# Substitutions in a minibinder against leucyl/phenylalanyl-tRNA--protein transferase

The target is bacterial leucyl/phenylalanyl-tRNA--protein transferase.

Target sequence: MTSEDQLIVFPDPMQAEDDGLLAGGGDLEPQTLLAAYRCGIFPWYEQGGPILWWSPDPRMVLFPGEFHCSRRLARRMRQACFEVTRDTAFAAVMRGCAGRAEGTWIHPEMMEAYQRLFDMGYAASIEVWQQGELVGGLYGVHLGRIFFAESMFSRVTDASKVALAELVTQGWLMIDCQFHTGHLQSLGAREIARAEFLALLAEGVDAAG

Starting binder sequence: EEEEEIIDLKEIYPIYVASRALGIPYEYLLRLYANPRGWRELRRLMRIFMRRVYRRLRDSRRGRSRIRLLQ

Predicted structure:
């Protein structure tokens, strides 16, 4: 049996339970992950357990034109000698996001899966350097004109915000931030209904052709 | 001034769901998430929550929920 003969089909994300849990099982093969992201579905699960698939309602999104760069952040960016690159250290950015001493839900199987997406051209990173050291960044999945932000980190004040400031310049229709935080809200992200998110997602994925 | 922070966007939603399931204020769980000294307690609470989630998955095999079991 080839992997083509065992394609996983996700249910309609609008059928998720009230808490956004949609499905369990499956795998993290590239075709499975891409099928999920095309439908606004992402995996999150405890290492060693079956994979769980989620689609939040409402969904937190950042529209690039709504990014808020405070005067403090703008001054910080002008005064700090940050160098910003794209796709030069994807694995190091993931490791920076997975660097918690007590553990992380960015476990090895997830990192390996997203590395494969990067190698195939479906994932990207933004790196923030200071004096030659990686001091922050973000990574995510992209399909067409939609960027799905997965994780970010800072080792110096505001480095992840600098990465987000770069991301919003790259021509995305919408940046999926998954769920509300005050941090993202302060940067201009806002909640939209899952149905609205899914309509924009379909538009953004199809437009890239 | 150096300040380390990590924001795994996929972790934020499960923490919110756990807050509702366990009856623990979301802001409290987010404070545990933001502070390395709170991660042991956060992991303990999330493990309790995850046991409930996997029970729901098990119950779906008996037709008791809408959760889809993927092949």
């Amino acid at each position: 049996m080839t992997s083509e003969d065992q394609l996983i089909v996700f249910p309609d994300p609008m059928q998720a339970e009230d808490d956004g849990l949609l499905a369990g099982g499956g795998d993290l093969e590239p075709q499975t992950l891409l099928a999920a992201y095309r439908c606004g579905i992402f995996p999150w699960y405890e290492q060693g357990g079956p994979i769980l698939w989620w689609s939040p309602d409402p969904r937190m999104v950042l529209f690039p034109g709504e990014f808020h760069c405070s005067r403090r952040l703008a001054r910080r960016m002008r005064q700090a000698c940050f160098e910003v690159t794209r796709d030069t250290a994807f694995a190091a950015v993931m490791r920076g996001c997975a660097g918690r001493a007590e553990g992380t839900w960015i476990h090895p199987e997830m990192m390996e899966a997203y590395q494969r997406l990067f190698d195939m051209g479906y994932a990207a990173s933004i790196e923030v350097w200071q004096q030659g050291e990686l001091v922050g960044g973000l990574y995510g999945v992209h399909l067409g004109r939609i960027f799905f932000a997965e994780s970010m980190f800072s080792r110096v004040t505001d480095a992840s915000k600098v990465a987000l400031a770069e991301l919003v310049t790259q021509g995305w229709l919408m940046i999926d931030c998954q769920f509300h935080t005050g941090h993202l809200q302060s940067l201009g992200a806002r909640e939209i209904a899952r149905a609205e998110f899914l309509a924009l997602l379909a538009e953004g994925v199809d437009a890239a052709g | 001034e150096e300040e380390e922070e990590i924001i795994d966007l996929k972790e934020i939603y499960p923490i919110y769901v756990a807050s509702r399931a366990l009856g623990i204020p979301y802001e409290y769980l987010l404070r545990l998430y933001a502070n390395p000294r709170g991660w042991r307690e956060l992991r303990r609470l999330m493990r309790i929550f995850m046991r409930r989630v996997y029970r729901r998955l098990r119950d779906s095999r008996r037709g008791r929920s809408r959760i889809r079991l993927l092949q």

All structures and effects described here come from computation, not experiment.

## Mutant 1

Q: Does phenylalanine in place of Tyr13, in the binder's first helix, improve binding, or is it a liability?

A: It improves predicted binding. Tyr13 hydrogen-bonds to the backbone of the target's Asp19 and Gly20 and rests against them, Trp54, Pro56 and Phe179. Lacking the hydroxyl, phenylalanine gives up those bonds and settles among the target's Phe42, Trp44, Trp54 and Phe179, an aromatic cluster that probably suits a nonpolar ring better. Hydrogen bonds around the binder's strand also rearrange, so the gain may not be wholly local. This mutant becomes the working design.

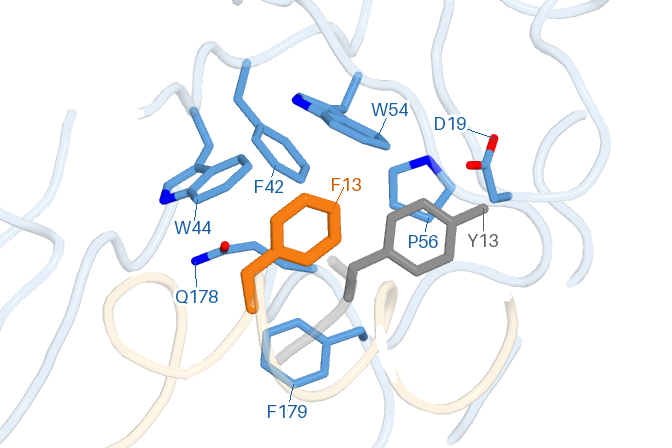
Phenylalanine (orange) in place of the binder's Tyr13 (gray), with target residues in blue, including Asp19, Phe42, Trp44, Trp54 and Phe179. Here and below, any dashes link polar atoms that lie close in one sampled model; a bond that most other predictions lack is treated as absent in the text.

## Mutant 2

Q: Is methionine in place of Pro14, in the binder's first helix, likely to improve, impair or maintain binding?

A: It likely improves binding, by this prediction. Proline touches the target's Trp44 and Trp105, while methionine lies against Trp44 and Trp54. Its long, flexible, nonpolar side chain may fit these rings better, and removing proline may also help the helix. The strand's backbone bonds shift again, partly toward their starting pattern. Met14 joins Phe13 in the working design.

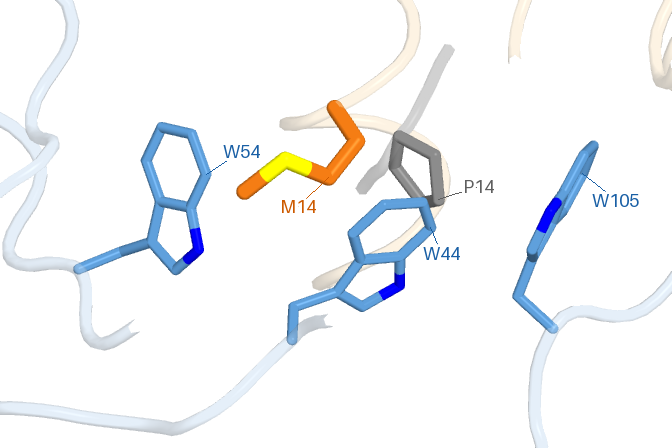
Methionine in place of the binder's Pro14, with the target's Trp44, Trp54 and Trp105.

## Mutant 3

Q: Is the mutant with proline in place of Lys10, in the binder's first helix, better, worse or the same as the working design?

A: About the same in predicted binding. Lysine forms a salt bridge with the target's Glu150 and hydrogen bonds to its Tyr114 and Pro43 backbone. Proline loses these, keeps contact with the target's Phe42 and Gln178, and adds Trp44. The new nonpolar contact may offset the lost polar ones. Lys10 stays.

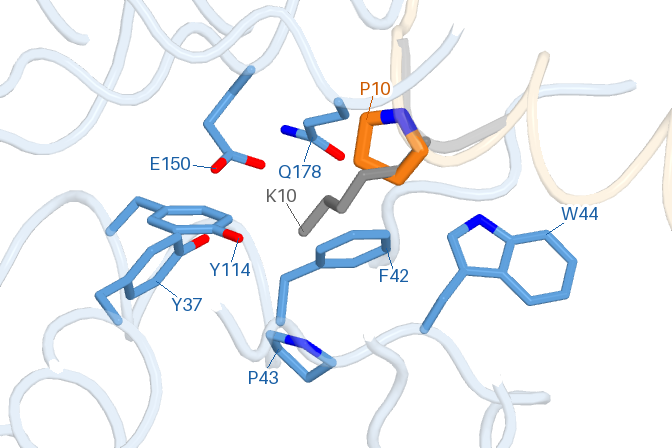
Proline in place of the binder's Lys10, with the target's Phe42, Pro43, Trp44, Tyr114, Glu150 and Gln178.

## Mutant 4

Q: Would tyrosine in place of Leu57, in the binder's third helix, be a gain or a loss for binding?

A: Neither one, as modelled. Both side chains rest against the target's Gly24 and Pro50, so the larger ring appears to find nothing that leucine misses. The working design keeps Leu57.

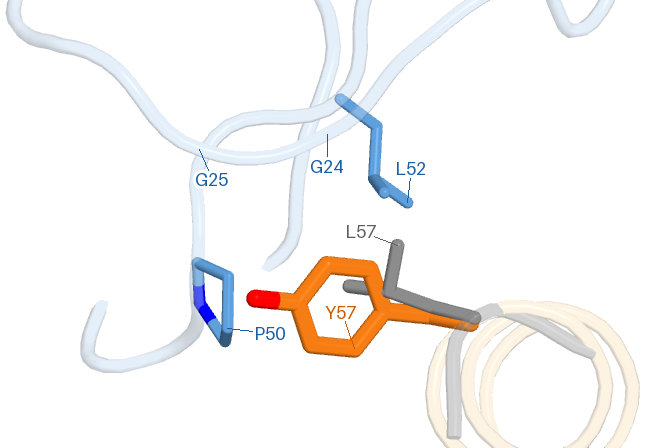
Tyrosine in place of the binder's Leu57, with the target's Gly24, Gly25, Pro50 and Leu52.

## Mutant 5

Q: Does asparagine in place of Val17, in the binder's first helix, improve binding, or is it a liability?

A: Neither; it is predicted to be neutral. Valine sits against the target's Asp19. Asparagine keeps that contact and adds a hydrogen bond to the same residue's backbone, while the binder's Tyr54 loses touch with the target's Gly49. The new bond may only repay the cost of pulling an amide away from water. Val17 is retained.

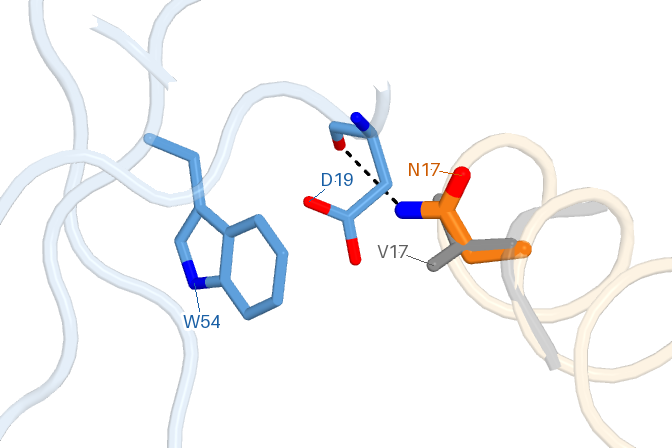
Asparagine in place of the binder's Val17, with the target's Asp19 and Trp54.

## Mutant 6

Q: Is histidine in place of Arg68, in the binder's C-terminal loop, likely to improve, impair or maintain binding?

A: It is expected to maintain binding. Both residues touch the target's Pro11 and pair, backbone to backbone, with its Leu22 and Gly24. Histidine also meets the target's Ala23, and the binder's Leu70 reaches the target's Gly26, without evident benefit. The unchanged backbone pairing probably matters more. Arg68 stays.

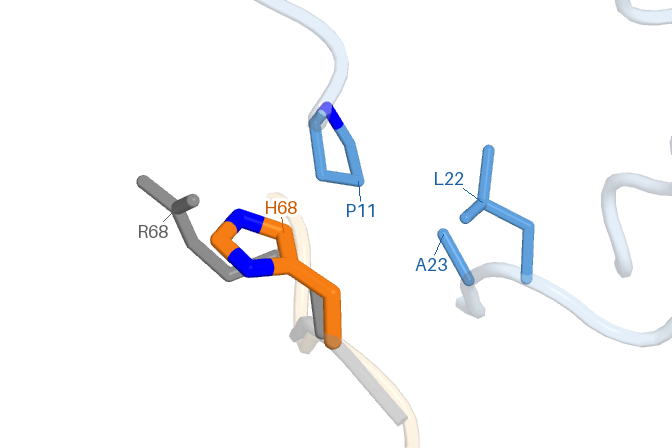
Histidine in place of the binder's Arg68, with the target's Pro11, Leu22 and Ala23.

## Mutant 7

Q: With glycine in place of Glu11 in its first helix, is the binder better, worse or the same as the working design?

A: The prediction is about the same. Glutamate lies against the target's Thr104 and Trp105, hydrogen-bonding to the former and to the backbone of the latter. Glycine only grazes the target's Trp44 and Trp105, and the binder's Asp8 lets go of the target's Ser151. The contacts do not explain why these losses cost so little. Glu11 is kept.

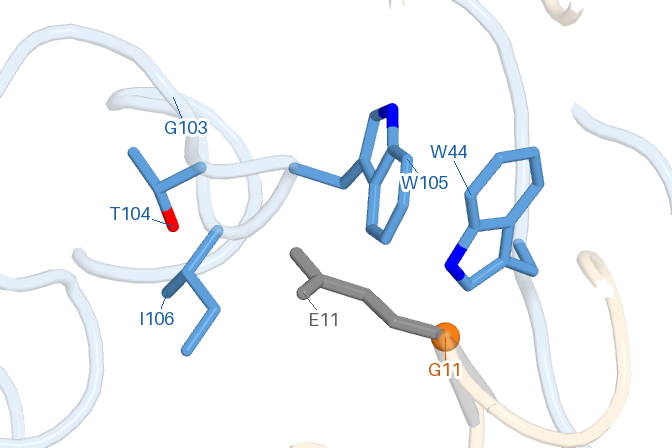
Glycine in place of the binder's Glu11, with the target's Trp44, Thr104 and Trp105.

## Mutant 8

Q: Would valine in place of Glu4, in the binder's N-terminal loop, be a gain or a loss?

A: Neither one for computed binding. Glutamate only brushes the target's Arg100, Ser154 and Arg155. Valine makes firmer contact with Arg155, but the binder's Ile7 loses its backbone hydrogen bond to the target's Ser151. These small changes may cancel, and Glu4 remains.

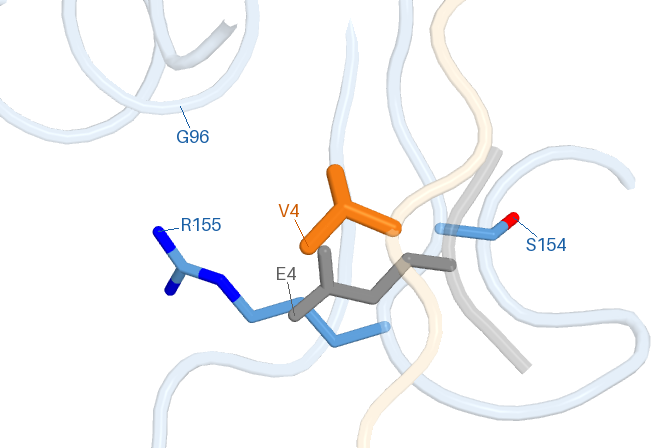
Valine in place of the binder's Glu4, with the target's Gly96, Ser154 and Arg155.

## Mutant 9

Q: Does valine in place of Ile6, in the binder's strand, help binding, or is it a liability?

A: Neither; the modelled effect is neutral. Both residues contact the target's Cys97 and Arg100. Both are also beta-branched, a shape that suits strands, and isoleucine's extra carbon seems dispensable. The working design keeps Ile6.

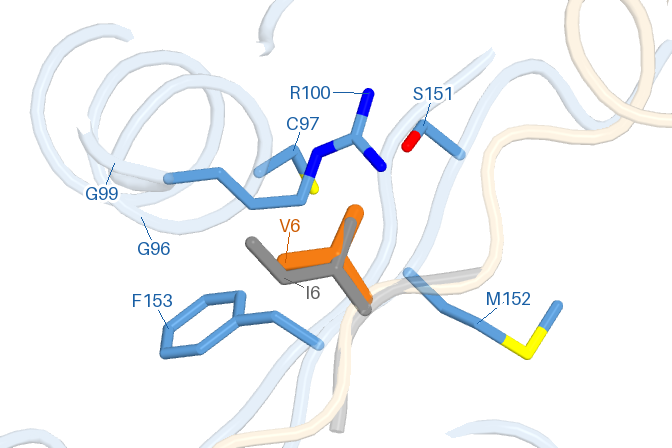
Valine in place of the binder's Ile6, with target residues including Cys97, Gly99 and Arg100.

## Mutant 10

Q: Would you expect glutamate in place of Arg68, in the binder's C-terminal loop, to improve, impair or maintain binding?

A: It likely maintains predicted binding. Despite the reversed charge, contact with the target's Pro11 and the backbone bonds to its Leu22 and Gly24 persist. Together with the histidine mutant, this suggests that the position works mainly through its backbone. Arg68 again stays.

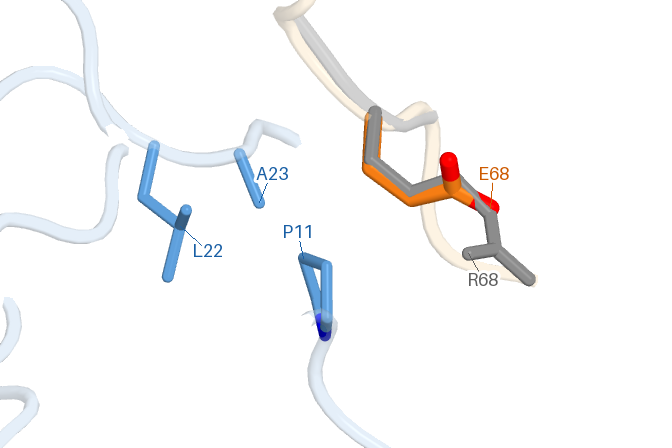
Glutamate in place of the binder's Arg68, with the target's Pro11, Leu22 and Ala23.

## Mutant 11

Q: Is the mutant with tyrosine in place of Arg43, in the binder's third helix, better, worse or the same as the working design?

A: Much the same, as computed. Arginine skims the target loop that runs through Ala101 and Trp105. Tyrosine settles against that loop's Gly103 and Trp105, while the binder's Tyr54 loses contact with the target's Gly49. Closer packing here seems to bring no net advantage, so Arg43 is retained.

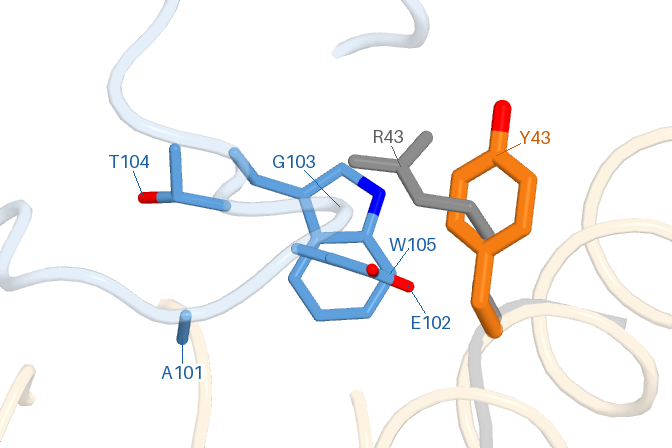
Tyrosine in place of the binder's Arg43, with the target's Ala101, Glu102, Gly103, Thr104 and Trp105.

## Mutant 12

Q: Would valine in place of Ile7, in the binder's strand, be a gain or a loss for binding?

A: Neither is predicted. Valine keeps isoleucine's backbone hydrogen bonds to the target's Ser151 and Met152 and still leans on Met152, but no longer reaches His183. The binder's Glu4 gains contact with the target's Arg155, while the binder's Asp8 loses a hydrogen bond to Ser151. The preserved strand pairing probably makes the shorter side chain tolerable. Ile7 stays.

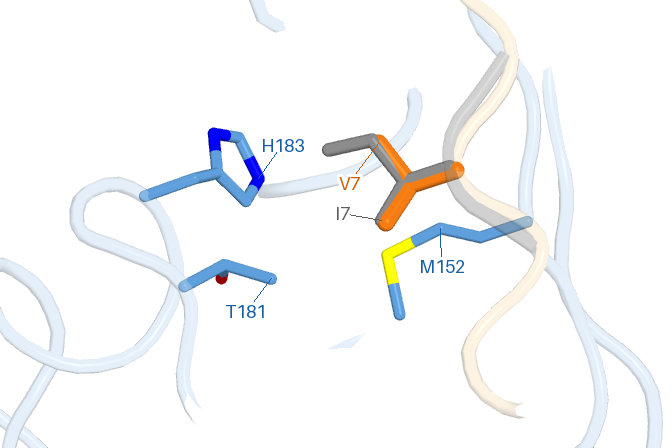
Valine in place of the binder's Ile7, with the target's Met152, Thr181 and His183.

## Mutant 13

Q: Does glutamate in place of Leu69, in the binder's C-terminal loop, improve binding, or is it a liability?

A: Neither; it is computed to be neutral. Either residue makes only glancing contact with the target's Gly24, which may be why a charge is tolerated. The binder's neighbouring Leu70 stops packing against Gly24, at no apparent cost. Leu69 is kept.

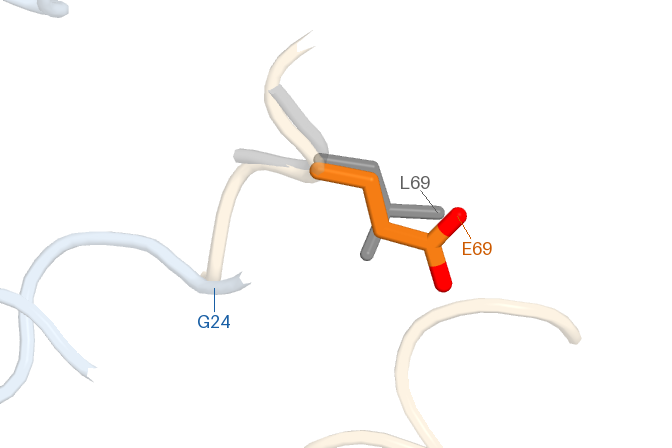
Glutamate in place of the binder's Leu69, with the target's Gly24.

## Mutant 14

Q: Is glutamine in place of Glu5, in the binder's strand, likely to improve, impair or maintain binding?

A: It is predicted to maintain binding. Both residues form a backbone-to-backbone hydrogen bond with the target's Ser154, an interaction that should not need a charged side chain. Glu5 remains in the working design.

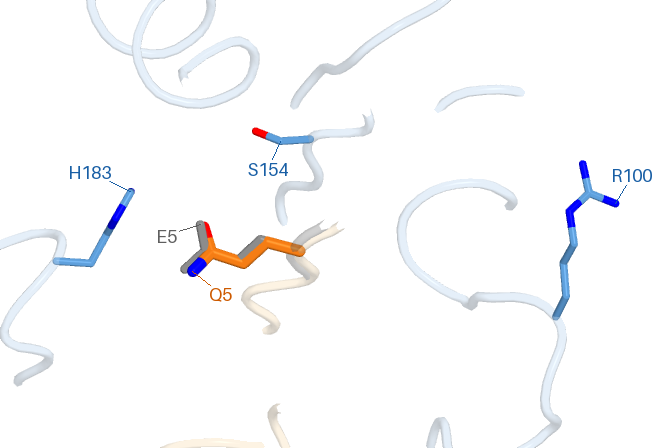
Glutamine in place of the binder's Glu5, with the target's Arg100, Ser154 and His183.

## Mutant 15

Q: With asparagine in place of Tyr54 in its third helix, is the binder better, worse or the same as the working design?

A: About the same in modelled binding. Tyrosine hydrogen-bonds to the backbone of the target's Glu46 and Pro50 and lies against Gly49, Pro50 and Leu52. Asparagine keeps only the packing against Pro50. Elsewhere, the binder's Tyr33 gains a hydrogen bond to the target's Arg100, and the binder's Trp39 meets the target's Trp105, which may compensate. Tyr54 stays.

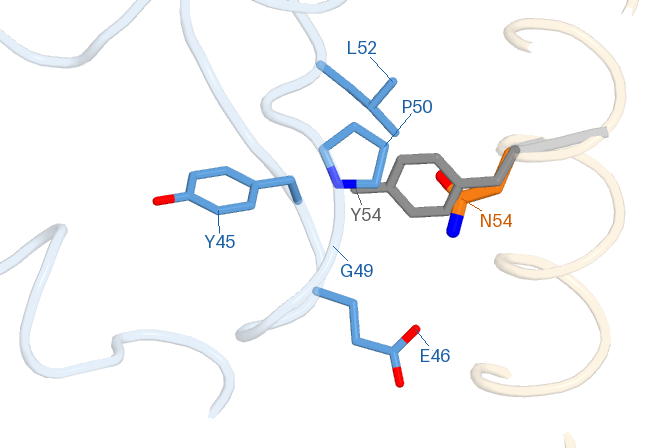
Asparagine in place of the binder's Tyr54, with the target's Glu46, Gly49, Pro50 and Leu52.

## Mutant 16

Q: Would arginine in place of Glu1, at the binder's N-terminus, be a gain or a loss for binding?

A: Neither one, according to the prediction. Glutamate forms a salt bridge with the target's Arg76, whereas arginine finds no lasting partner. A salt bridge at a chain end may be worth little. New contacts from the binder's Trp39 and Arg66, to the target's Trp105 and Glu17 respectively, may also offset it. Glu1 is retained.

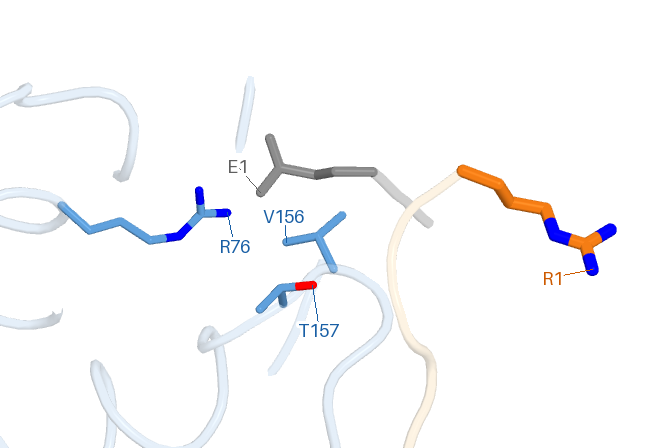
Arginine in place of the binder's Glu1, with the target's Arg76, Val156 and Thr157.

## The final design

The best design carries phenylalanine in place of Tyr13 and methionine in place of Pro14. It is predicted to bind far better than the starting design, and its interface is modelled with confidence.

Final binder sequence: EEEEEIIDLKEIFMIYVASRALGIPYEYLLRLYANPRGWRELRRLMRIFMRRVYRRLRDSRRGRSRIRLLQ

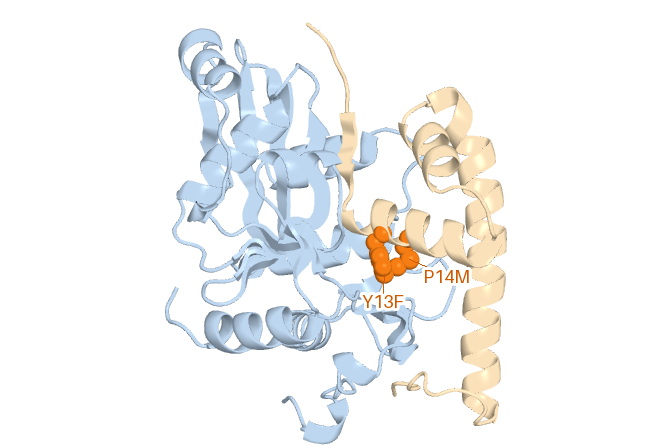
The whole final complex, with the target in pale blue, the binder in pale orange and the changed side chains, Phe13 and Met14, as orange spheres.

## What this target wants from a binder

The predictions favor nonpolar side chains where the binder's first helix meets the target's aromatic cluster of Phe42, Trp44, Trp54 and Phe179. Binder position 13 does better with a plain aromatic ring, and position 14 with flexible methionine. Tyrosine and proline, respectively, are the choices to avoid there, even though tyrosine offers hydrogen bonds.

On either side, the modelled interface uses backbone pairing. Binder positions 5 and 7 pair with the target's Ser154 and Met152, and binder positions 68 and 70 with the target's stretch from Leu22 to Gly24. The strand accepts isoleucine or valine at positions 6 and 7, and position 68 accepts either charge. The binder's Leu9 and Leu70 also pack broadly, and its Met46 and Met50 lie against target tryptophans. Keeping these nonpolar seems sensible, though no mutant tests them.

The predictions give little reason to chase isolated contacts elsewhere. An added hydrogen bond at binder position 17 or a ring at 43 or 57 brings no clear gain, and losing the salt bridge at 1 or 10 brings no clear loss, although these substitutions are only tested singly. What they favor is a good nonpolar fit to the aromatic cluster, with the flanking backbone pairing preserved.